Editing an antibody Fv against the CRM domain of maize CFM3

The target is the CRM domain of the chloroplastic/mitochondrial CRM-domain containing factor CFM3 from Zea mays.

Target sequence: ETITDEERFMFRKLGLRMKAFLLLGRRGVFDGTIENMHLHWKYRELVKILVKAKSFADVKRIALSLEAESGGILVSVDKVSKGYAIVVFRGKNYRRPSSLR

Starting Fv, with heavy (H:) and light (L:) chains each numbered sequentially: VH: QVQLVESGGGVVRPGRSLRLSCAASGFTLGKYGMNWVRQAPGKGLEWVAYIFHYSILKYYRDSVKGRFTISRDDSKNTLYLQMNSLRTEDTAVYYCARQNITYNPERFLFEKRLVWGLGTTVTVSS VL: DIVMTQSPLSLSVTPGEPASISCRSSQSLSDNEGNIGLDWYLQKPGHSPQLLIYLVSNRDSGVPDRFSGSGSGTEYTLKISRVEAEDVGVYYCMQAQLLSLTFGQGTKLEIK

Predicted complex (target, then binder):
């Protein structure tokens, strides 16, 4: 499943305005992160995750991991005042995985 | 070839309504964000409204909110602007404009271009 | 809303001479990834606007290399190295940072 460039542009703009749903620190992605993303996706198509990281390369790796493990679509990775923001879209035909609570 | 042709303009009295149409050819209108932009005689360009293709998101300049409605019919490949309660300050040439976005994922860089129609003239006078 | 302010509003140029148009925004047009949503349009007499420059400095297809754009933050410039008769018209800067696009007031270029 993919999004168009227009959709990515709009989703980024909308996502960056949101309050961050999750804050990831030095631990990075952990067991509850994916479940929390799907909990958020019950009510919103986009999730904003703040990441405190040393470099853009580290944040990009985390963003790709979030995309792969959640089944969402990575929209953007942006430097912000206190770190980096990652926006992930749940998908146009989203169904909550039955294996999650 | 990409083309946008507006129609529905004319001369009307204040308080009346007009519906503008923008017929698209050479591309699928339902895959793009679309704008209306206007230009009063002897004045500069002024954005009016935007409609997103994926969801129900519509945005308007403050001076037209509640009076104008942007919409589209994807089966007819046509964009519309319903203009109610027209005022003399709404007098302008109205352009539809396609929003063309290209994303470079290696640079995280967006190109945003407008592709303009030919324009249709709306005159609101007593 | 981002207010765009152009100067000068009118410019009369001898053919072959350079021209320069400034555009100032009420806030920075850079996004967090360095994208700068600033475009330049030319509206020739009797025509709809046509894109000249996108993302500050990139010429659109078919635009002569005598047109160039530069700038950052809140200040941007369009330069024409050698003005030709066909360059007559009104030049607009446009911010594309927000969905509610805003244009500068326009700069009318005329030939002396």
């Amino acid at each position: 499943e993919t999004i168009t460039d227009e959709e990515r542009f709009m989703f980024r703009k909308l996502g960056l305005r949101m309050k961050a749903f999750l804050l990831l620190g030095r631990r990075g992605v952990f067991d509850g992160t994916i479940e929390n993303m799907h909990l958020h996706w019950k009510y919103r198509e986009l999730v904003k995750i703040l990441v405190k990281a040393k470099s853009f390369a580290d944040v990009k790796r985390i963003a790709l991991s979030l995309e792969a493990e959640s089944g969402g679509i990575l929209v953007s990775v942006d430097k912000v005042s206190k770190g980096y923001a990652i926006v992930v879209f749940r998908g146009k035909n989203y169904r909550r995985p039955s294996s999650l609570r | 070839q990409v083309q946008l042709v507006e129609s529905g303009g004319g001369v009307v009295r204040p308080g009346r309504s007009l519906r503008l149409s923008c017929a698209a050819s050479g591309f699928t209108l339902g895959k793009y964000g679309m704008n209306w932009v206007r230009q009063a005689p002897g004045k500069g360009l002024e954005w009016v409204a935007y409609i997103f293709h994926y969801s129900i998101l519509k945005y308007y300049r403050d001076s037209v909110k509640g009076r104008f409605t942007i919409s589209r019919d994807d089966s007819k490949n046509t964009l519309y602007l319903q203009m109610n309660s027209l005022r003399t300050e709404d007098t302008a040439v109205y352009y539809c404009a396609r929003q063309n976005i290209t994303y470079n994922p290696e640079r995280f860089l967006f190109e945003k271009r407008l592709v303009w129609g030919l324009g249709t003239t709306v005159t609101v006078s007593s | 809303d981002i207010v765009m302010t152009q100067s000068p509003l009118s410019l009369s140029v001898t053919p072959g001479e350079p021209a320069s148009i400034s555009c100032r925004s009420s806030q920075s047009l850079s996004d967090n990834e360095g994208n700068i949503g600033l475009d330049w349009y030319l509206q020739k007499p009797g025509h709809s606007p046509q894109l000249l420059i996108y993302l500050v400095s990139n010429r659109d297809s078919g635009v002569p290399d005598r047109f160039s754009g530069s700038g950052s933050g809140t200040e941007y410039t369009l330069k024409i190295s050698r003005v030709e008769a066909e360059d007559v018209g009104v030049y607009y800067c446009m911010q594309a940072q927000l969905l509610s696009l805003t244009f500068g007031q326009g700069t009318k270029l005329e030939i002396k």

All structures here are predicted, and every outcome is computed from their interfaces rather than measured.

1. Q: What does H:L57Y, leucine to tyrosine in CDR-H2, do? A: It is predicted to improve binding, and this design becomes the incumbent. Both side chains rest against target Leu14, while H:Tyr54 loses its hydrogen bond to target Glu45. The broader ring may cover this hydrophobic part of the helix better, though it gains no new partner here.

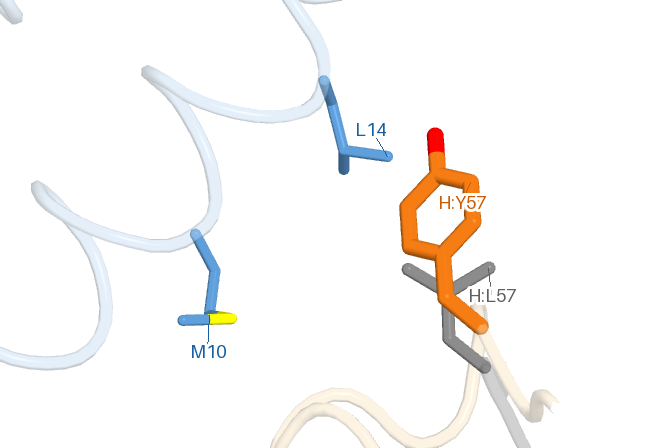
H:L57Y beside target Met10 and Leu14, with the old side chain gray, the new one orange and target residues blue. Each close-up shows one of several predicted models, with close polar atoms joined by dashes; only those that persist from model to model count as bonds in the text.

2. Q: How do L:N32I and L:E33D fare together in CDR-L1? A: The pair is predicted to stabilize the complex, and both edits are kept. L:Ile32 touches target Asp78 as the asparagine did, and neither acid at L:33 has a steady partner. Elsewhere, L:Asn35 gains a hydrogen bond to target Asp78, H:Tyr57 reaches Met10, and H:Phe52 trades Phe11 for Glu6. The benefit may be indirect, and neither edit can be credited alone.

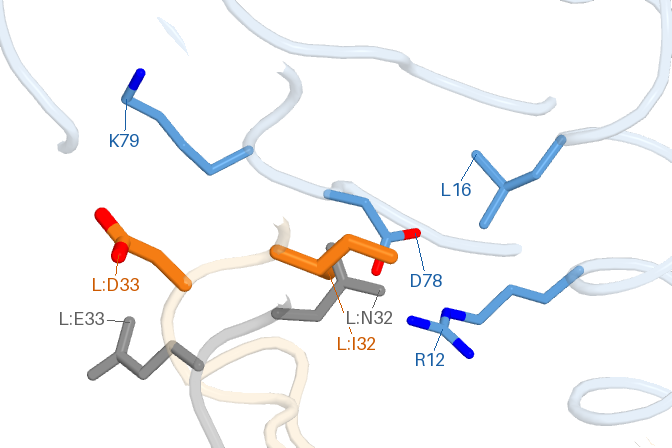
L:N32I and L:E33D with target Arg12, Leu16, Asp78 and Lys79.

3. Q: What follows from H:L109S, a small polar residue in CDR-H3? A: It is probably inferior by the score, so the incumbent stays. Neither leucine nor serine holds a contact with the target. Some packing appears elsewhere, but L:Asn35 loses its hydrogen bond to target Asp78. The leucine may support the shape of the loops.

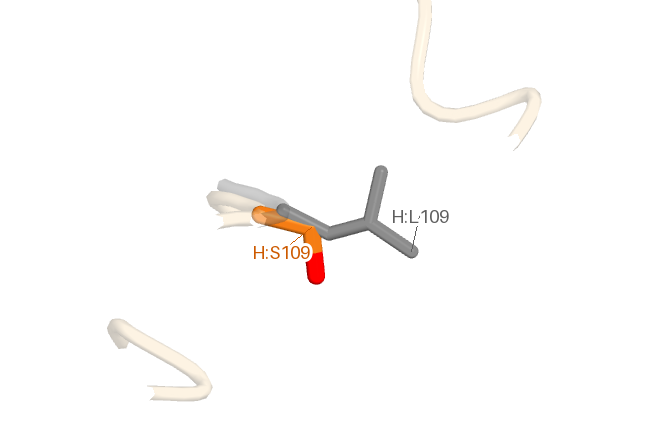
H:L109S, with no target residue near enough to draw.

4. Q: How does L:L99R, a positive charge in CDR-L3, compare? A: It is predicted to be harmless but no better, and is not kept. The leucine lies against target Met10 and Lys13, whereas the arginine sits near the like-charged Arg17. The binder shifts, and new contacts, including a hydrogen bond from H:Tyr50 to target Lys13, may offset the repulsion and lost packing.

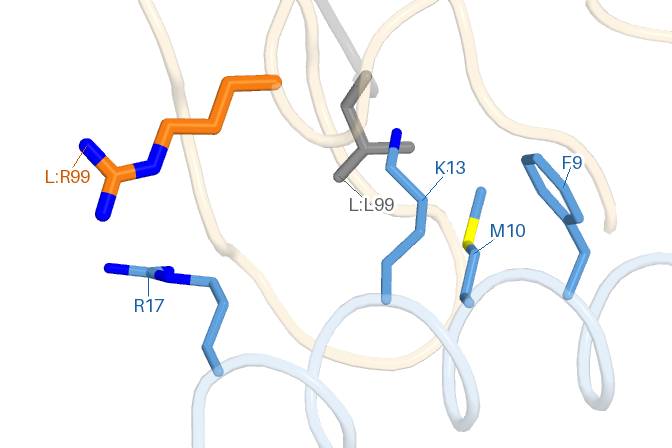
L:L99R with target Phe9, Met10, Lys13 and Arg17.

5. Q: What happens when H:Y57L restores the original CDR-H2 leucine? A: The reversal is expected to hurt, and the tyrosine stays. H:Tyr57 spans target Met10 and Leu14, but leucine reaches only Leu14. H:Tyr54 regains its bond to target Glu45, while H:Glu106 and H:Phe108 lose contacts with Lys60. Together with step 1, this suggests that the larger ring suits the patch.

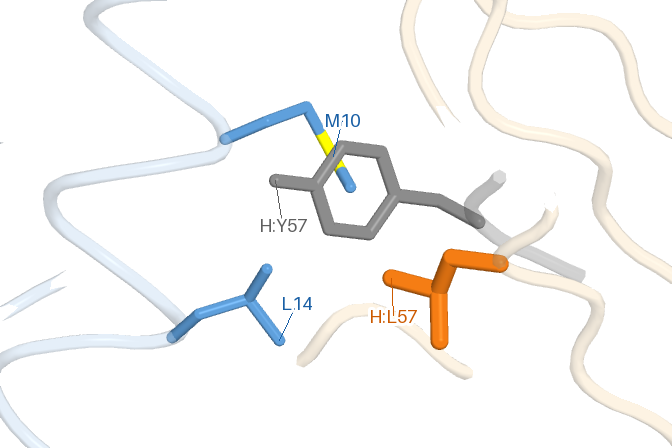
H:Y57L with target Met10 and Leu14, the old binder overlaid on the new pose.

6. Q: What comes of lengthening a CDR-L1 acid with L:D31E? A: The result is slightly superior by the score and becomes the incumbent. The aspartate only grazes target Lys79, and the glutamate has no consistent partner. The contacts do not explain this small gain.

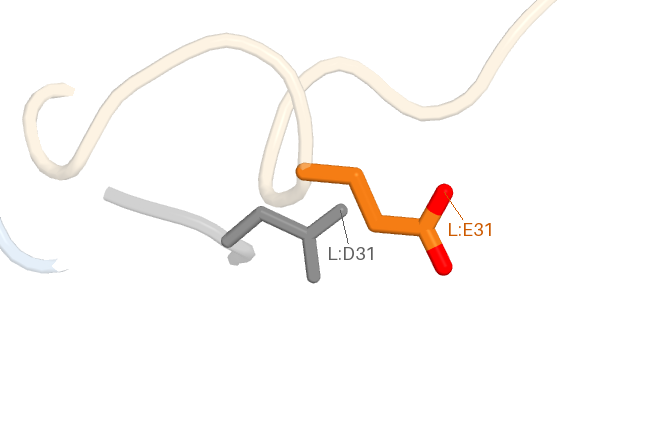
L:D31E, with no target residue close enough to show.

7. Q: What is the effect of H:R107G in CDR-H3 with L:Q97I in CDR-L3? A: They are predicted to destabilize the complex greatly, and are discarded. In the incumbent, H:Arg107 brushes target Phe56 and L:Gln97 makes a backbone hydrogen bond with target Lys13. The edited binder cannot be placed reliably. Glycine may loosen its loop, or the branched isoleucine may disturb that bond, but their effects cannot be separated.

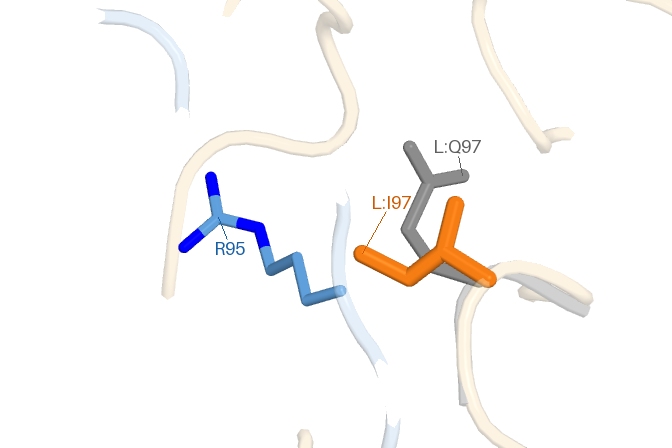
L:Q97I with target Arg95, the old binder overlaid on the new pose.

8. Q: How does H:F110Q, ring to amide in CDR-H3, fare? A: It is predicted to impair binding slightly and is dropped. The phenylalanine nestles among target Arg8, Phe9, Arg12 and Ser76. Glutamine keeps all but Ser76 and hydrogen-bonds to the backbone of Phe9, which may limit the cost. H:Tyr50 and H:Gln99 also lose their hydrogen bonds to target Glu6, while the backbone of H:Ile101 gains one.

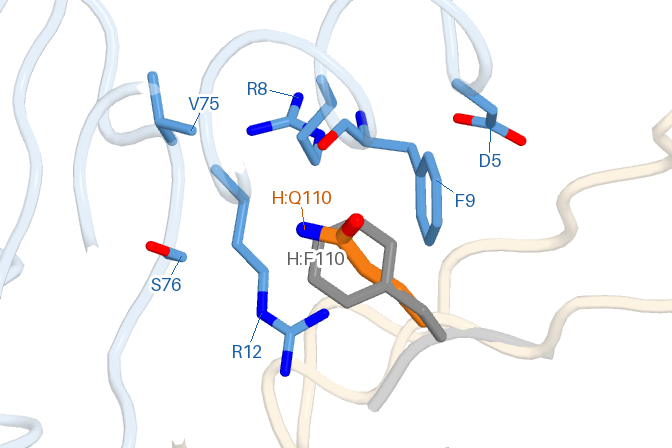
H:F110Q among target Asp5, Arg8, Phe9, Arg12, Val75 and Ser76.

9. Q: What does H:F108D, ring to acid in CDR-H3, do? A: It is predicted to be very harmful, so the incumbent stands. H:Phe108 fits against target Phe56, Lys60, Leu74 and Val77, a largely nonpolar surface where helix meets strand. With aspartate, no dependable binding arrangement emerges. A short, charged group probably cannot replace that packing, even with a lysine nearby.

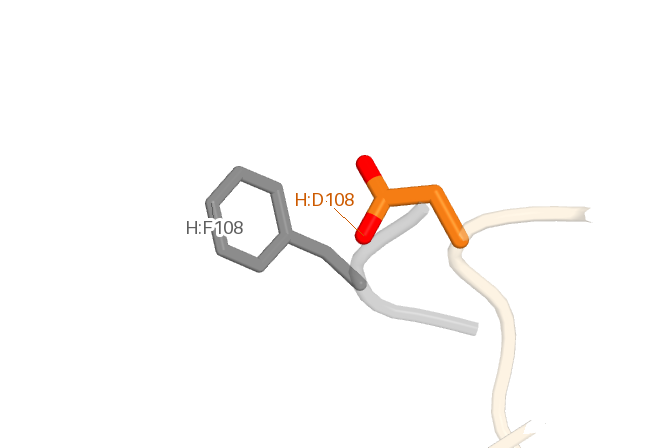
H:F108D, the old binder overlaid on the new pose, with no target residue near enough to draw.

10. Q: What about L:L99V, a shorter hydrophobic residue in CDR-L3? A: Predicted binding is about unchanged, and the leucine stays. Valine keeps the contact with target Met10 but gives up Lys13. As in step 4, the position appears tolerant.

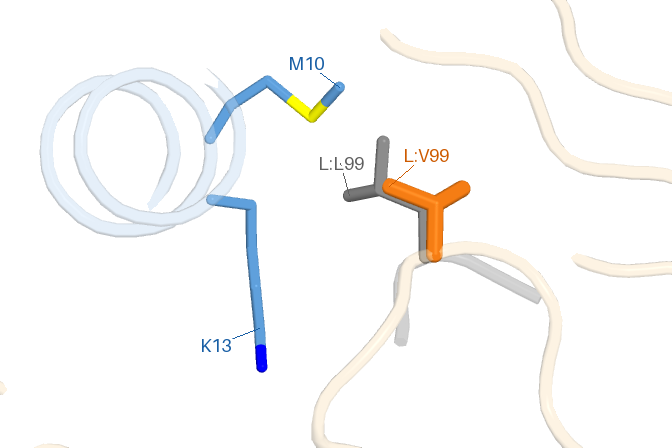
L:L99V beside target Met10 and Lys13.

11. Q: How do H:Y54T in CDR-H2 and L:G37Y in CDR-L1 combine? A: They are expected to hurt slightly, and neither is kept. H:Tyr54 leans on target Glu7, a contact threonine does not hold. L:Tyr37 reaches target Phe9, where glycine had no steady contact, and H:Glu106 loses its backbone hydrogen bond with target Lys60. The losses may outweigh the new aromatic contact, but neither edit is tested alone.

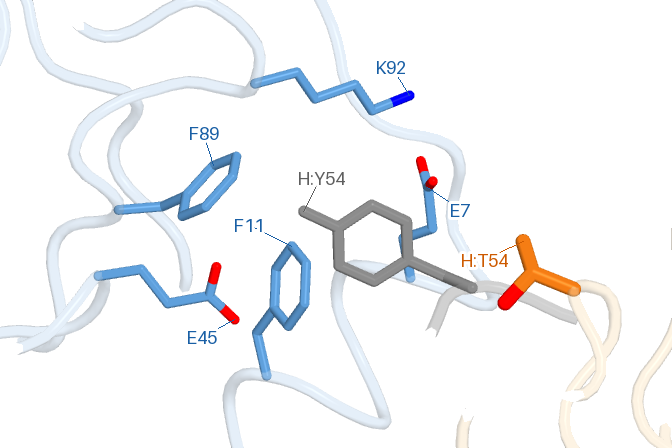
H:Y54T with target Glu7, Phe11, Glu45, Phe89 and Lys92.

12. Q: What results from adding charges with H:Q99R in CDR-H3 and L:L98E in CDR-L3? A: The design is far inferior by the score and is set aside. H:Gln99 hydrogen-bonds to target Glu6, whereas arginine only lies against Glu6 and Met10, forming no salt bridge. L:Leu98 skims target Lys13, and its glutamate replacement pairs with Arg17. CDR-H3 contacts with target Lys60 are also lost. The bulky arginine may unsettle that loop, although either edit could be responsible.

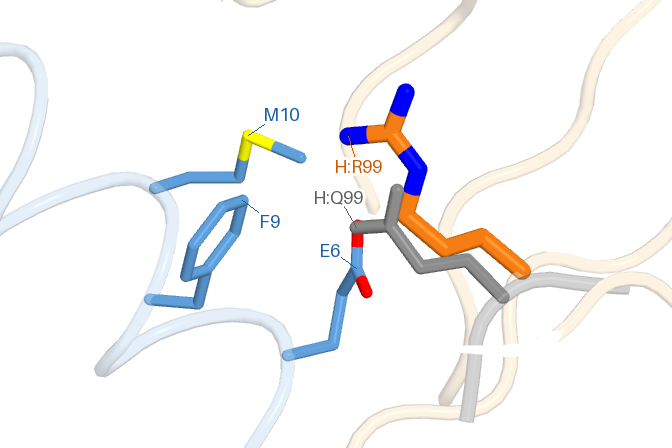
H:Q99R with target Glu6, Phe9 and Met10.

13. Q: What happens when H:T102Y and H:F110W enlarge two CDR-H3 side chains? A: They are predicted to impair binding severely and are rejected. In the incumbent, H:Thr102 hardly reaches target Asp5, while H:Phe110 sits among Arg8, Phe9, Arg12 and Ser76. After the edits, the binder's placement is uncertain. Crowding is a plausible cause, but it cannot be assigned to either ring.

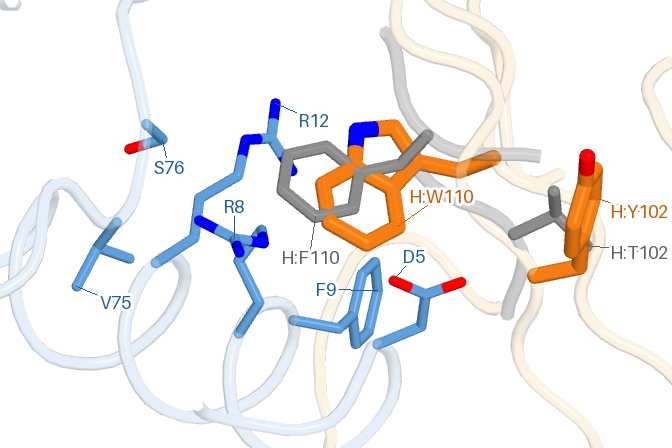
H:T102Y and H:F110W with target Asp5, Arg8, Phe9, Arg12, Val75 and Ser76.

14. Q: How does L:N35K, amide to positive charge in CDR-L1, compare? A: It is expected neither to help nor to hurt, so the asparagine remains. L:Asn35 touches target Arg12 and hydrogen-bonds to Asp78. Lysine forms a salt bridge with Asp78 and a hydrogen bond to the backbone of target Val77, but brings its charge close to Arg12. Attraction and repulsion may roughly cancel.

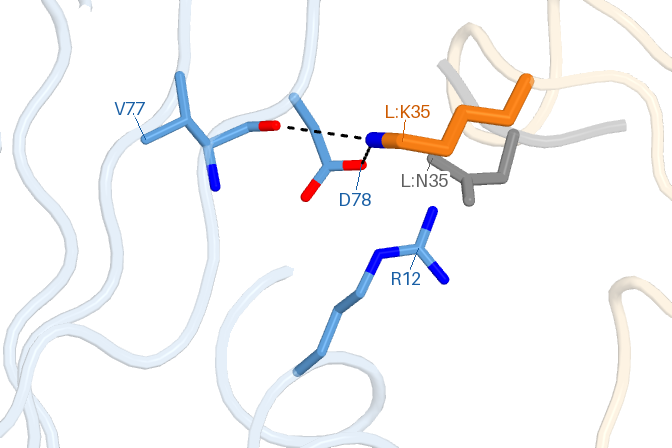
L:N35K with target Arg12, Val77 and Asp78.

The best design is the incumbent from step 6, carrying H:L57Y, L:D31E, L:N32I and L:E33D. It is far superior to the start by the score, and its interface is predicted with moderate confidence.

Final sequence: VH: QVQLVESGGGVVRPGRSLRLSCAASGFTLGKYGMNWVRQAPGKGLEWVAYIFHYSIYKYYRDSVKGRFTISRDDSKNTLYLQMNSLRTEDTAVYYCARQNITYNPERFLFEKRLVWGLGTTVTVSS VL: DIVMTQSPLSLSVTPGEPASISCRSSQSLSEIDGNIGLDWYLQKPGHSPQLLIYLVSNRDSGVPDRFSGSGSGTEYTLKISRVEAEDVGVYYCMQAQLLSLTFGQGTKLEIK

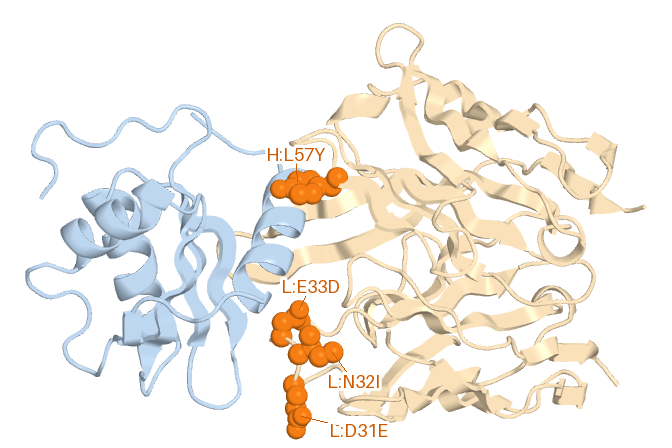
The whole final complex, with the target pale blue, the binder pale orange and side chains that differ from the start as orange spheres.

The predictions favor a binder that covers the target's nonpolar patches with aromatic rings. The clearest case is H:Phe108, against target Phe56, Lys60, Leu74 and Val77. Tyrosine is preferred to leucine at H:57, beside target Met10 and Leu14, and phenylalanine is mildly preferred to glutamine at H:110, beside target Arg8, Phe9 and Arg12. H:Phe52 and H:Ile101 add packing along the same helix, though neither is varied.

Around these patches, the favored design meets target charges with polar groups. H:Tyr50 and H:Gln99 hydrogen-bond to target Glu6, H:Glu106 pairs with Lys60, and either asparagine or lysine at L:35 engages Asp78. In the final model, L:Asp33 forms salt bridges with target Arg12 and Lys13, although it lacks them when first introduced. L:99 accepts leucine, valine or arginine.

The predictions disfavor an acid at H:108 and, less certainly, serine at H:109. They also weigh heavily against three pairs whose members are untested alone: H:R107G with L:Q97I, H:Q99R with L:L98E, and H:T102Y with H:F110W. Every large loss includes a CDR-H3 edit, so the predictions favor preserving that loop while refining CDR-H2 and CDR-L1.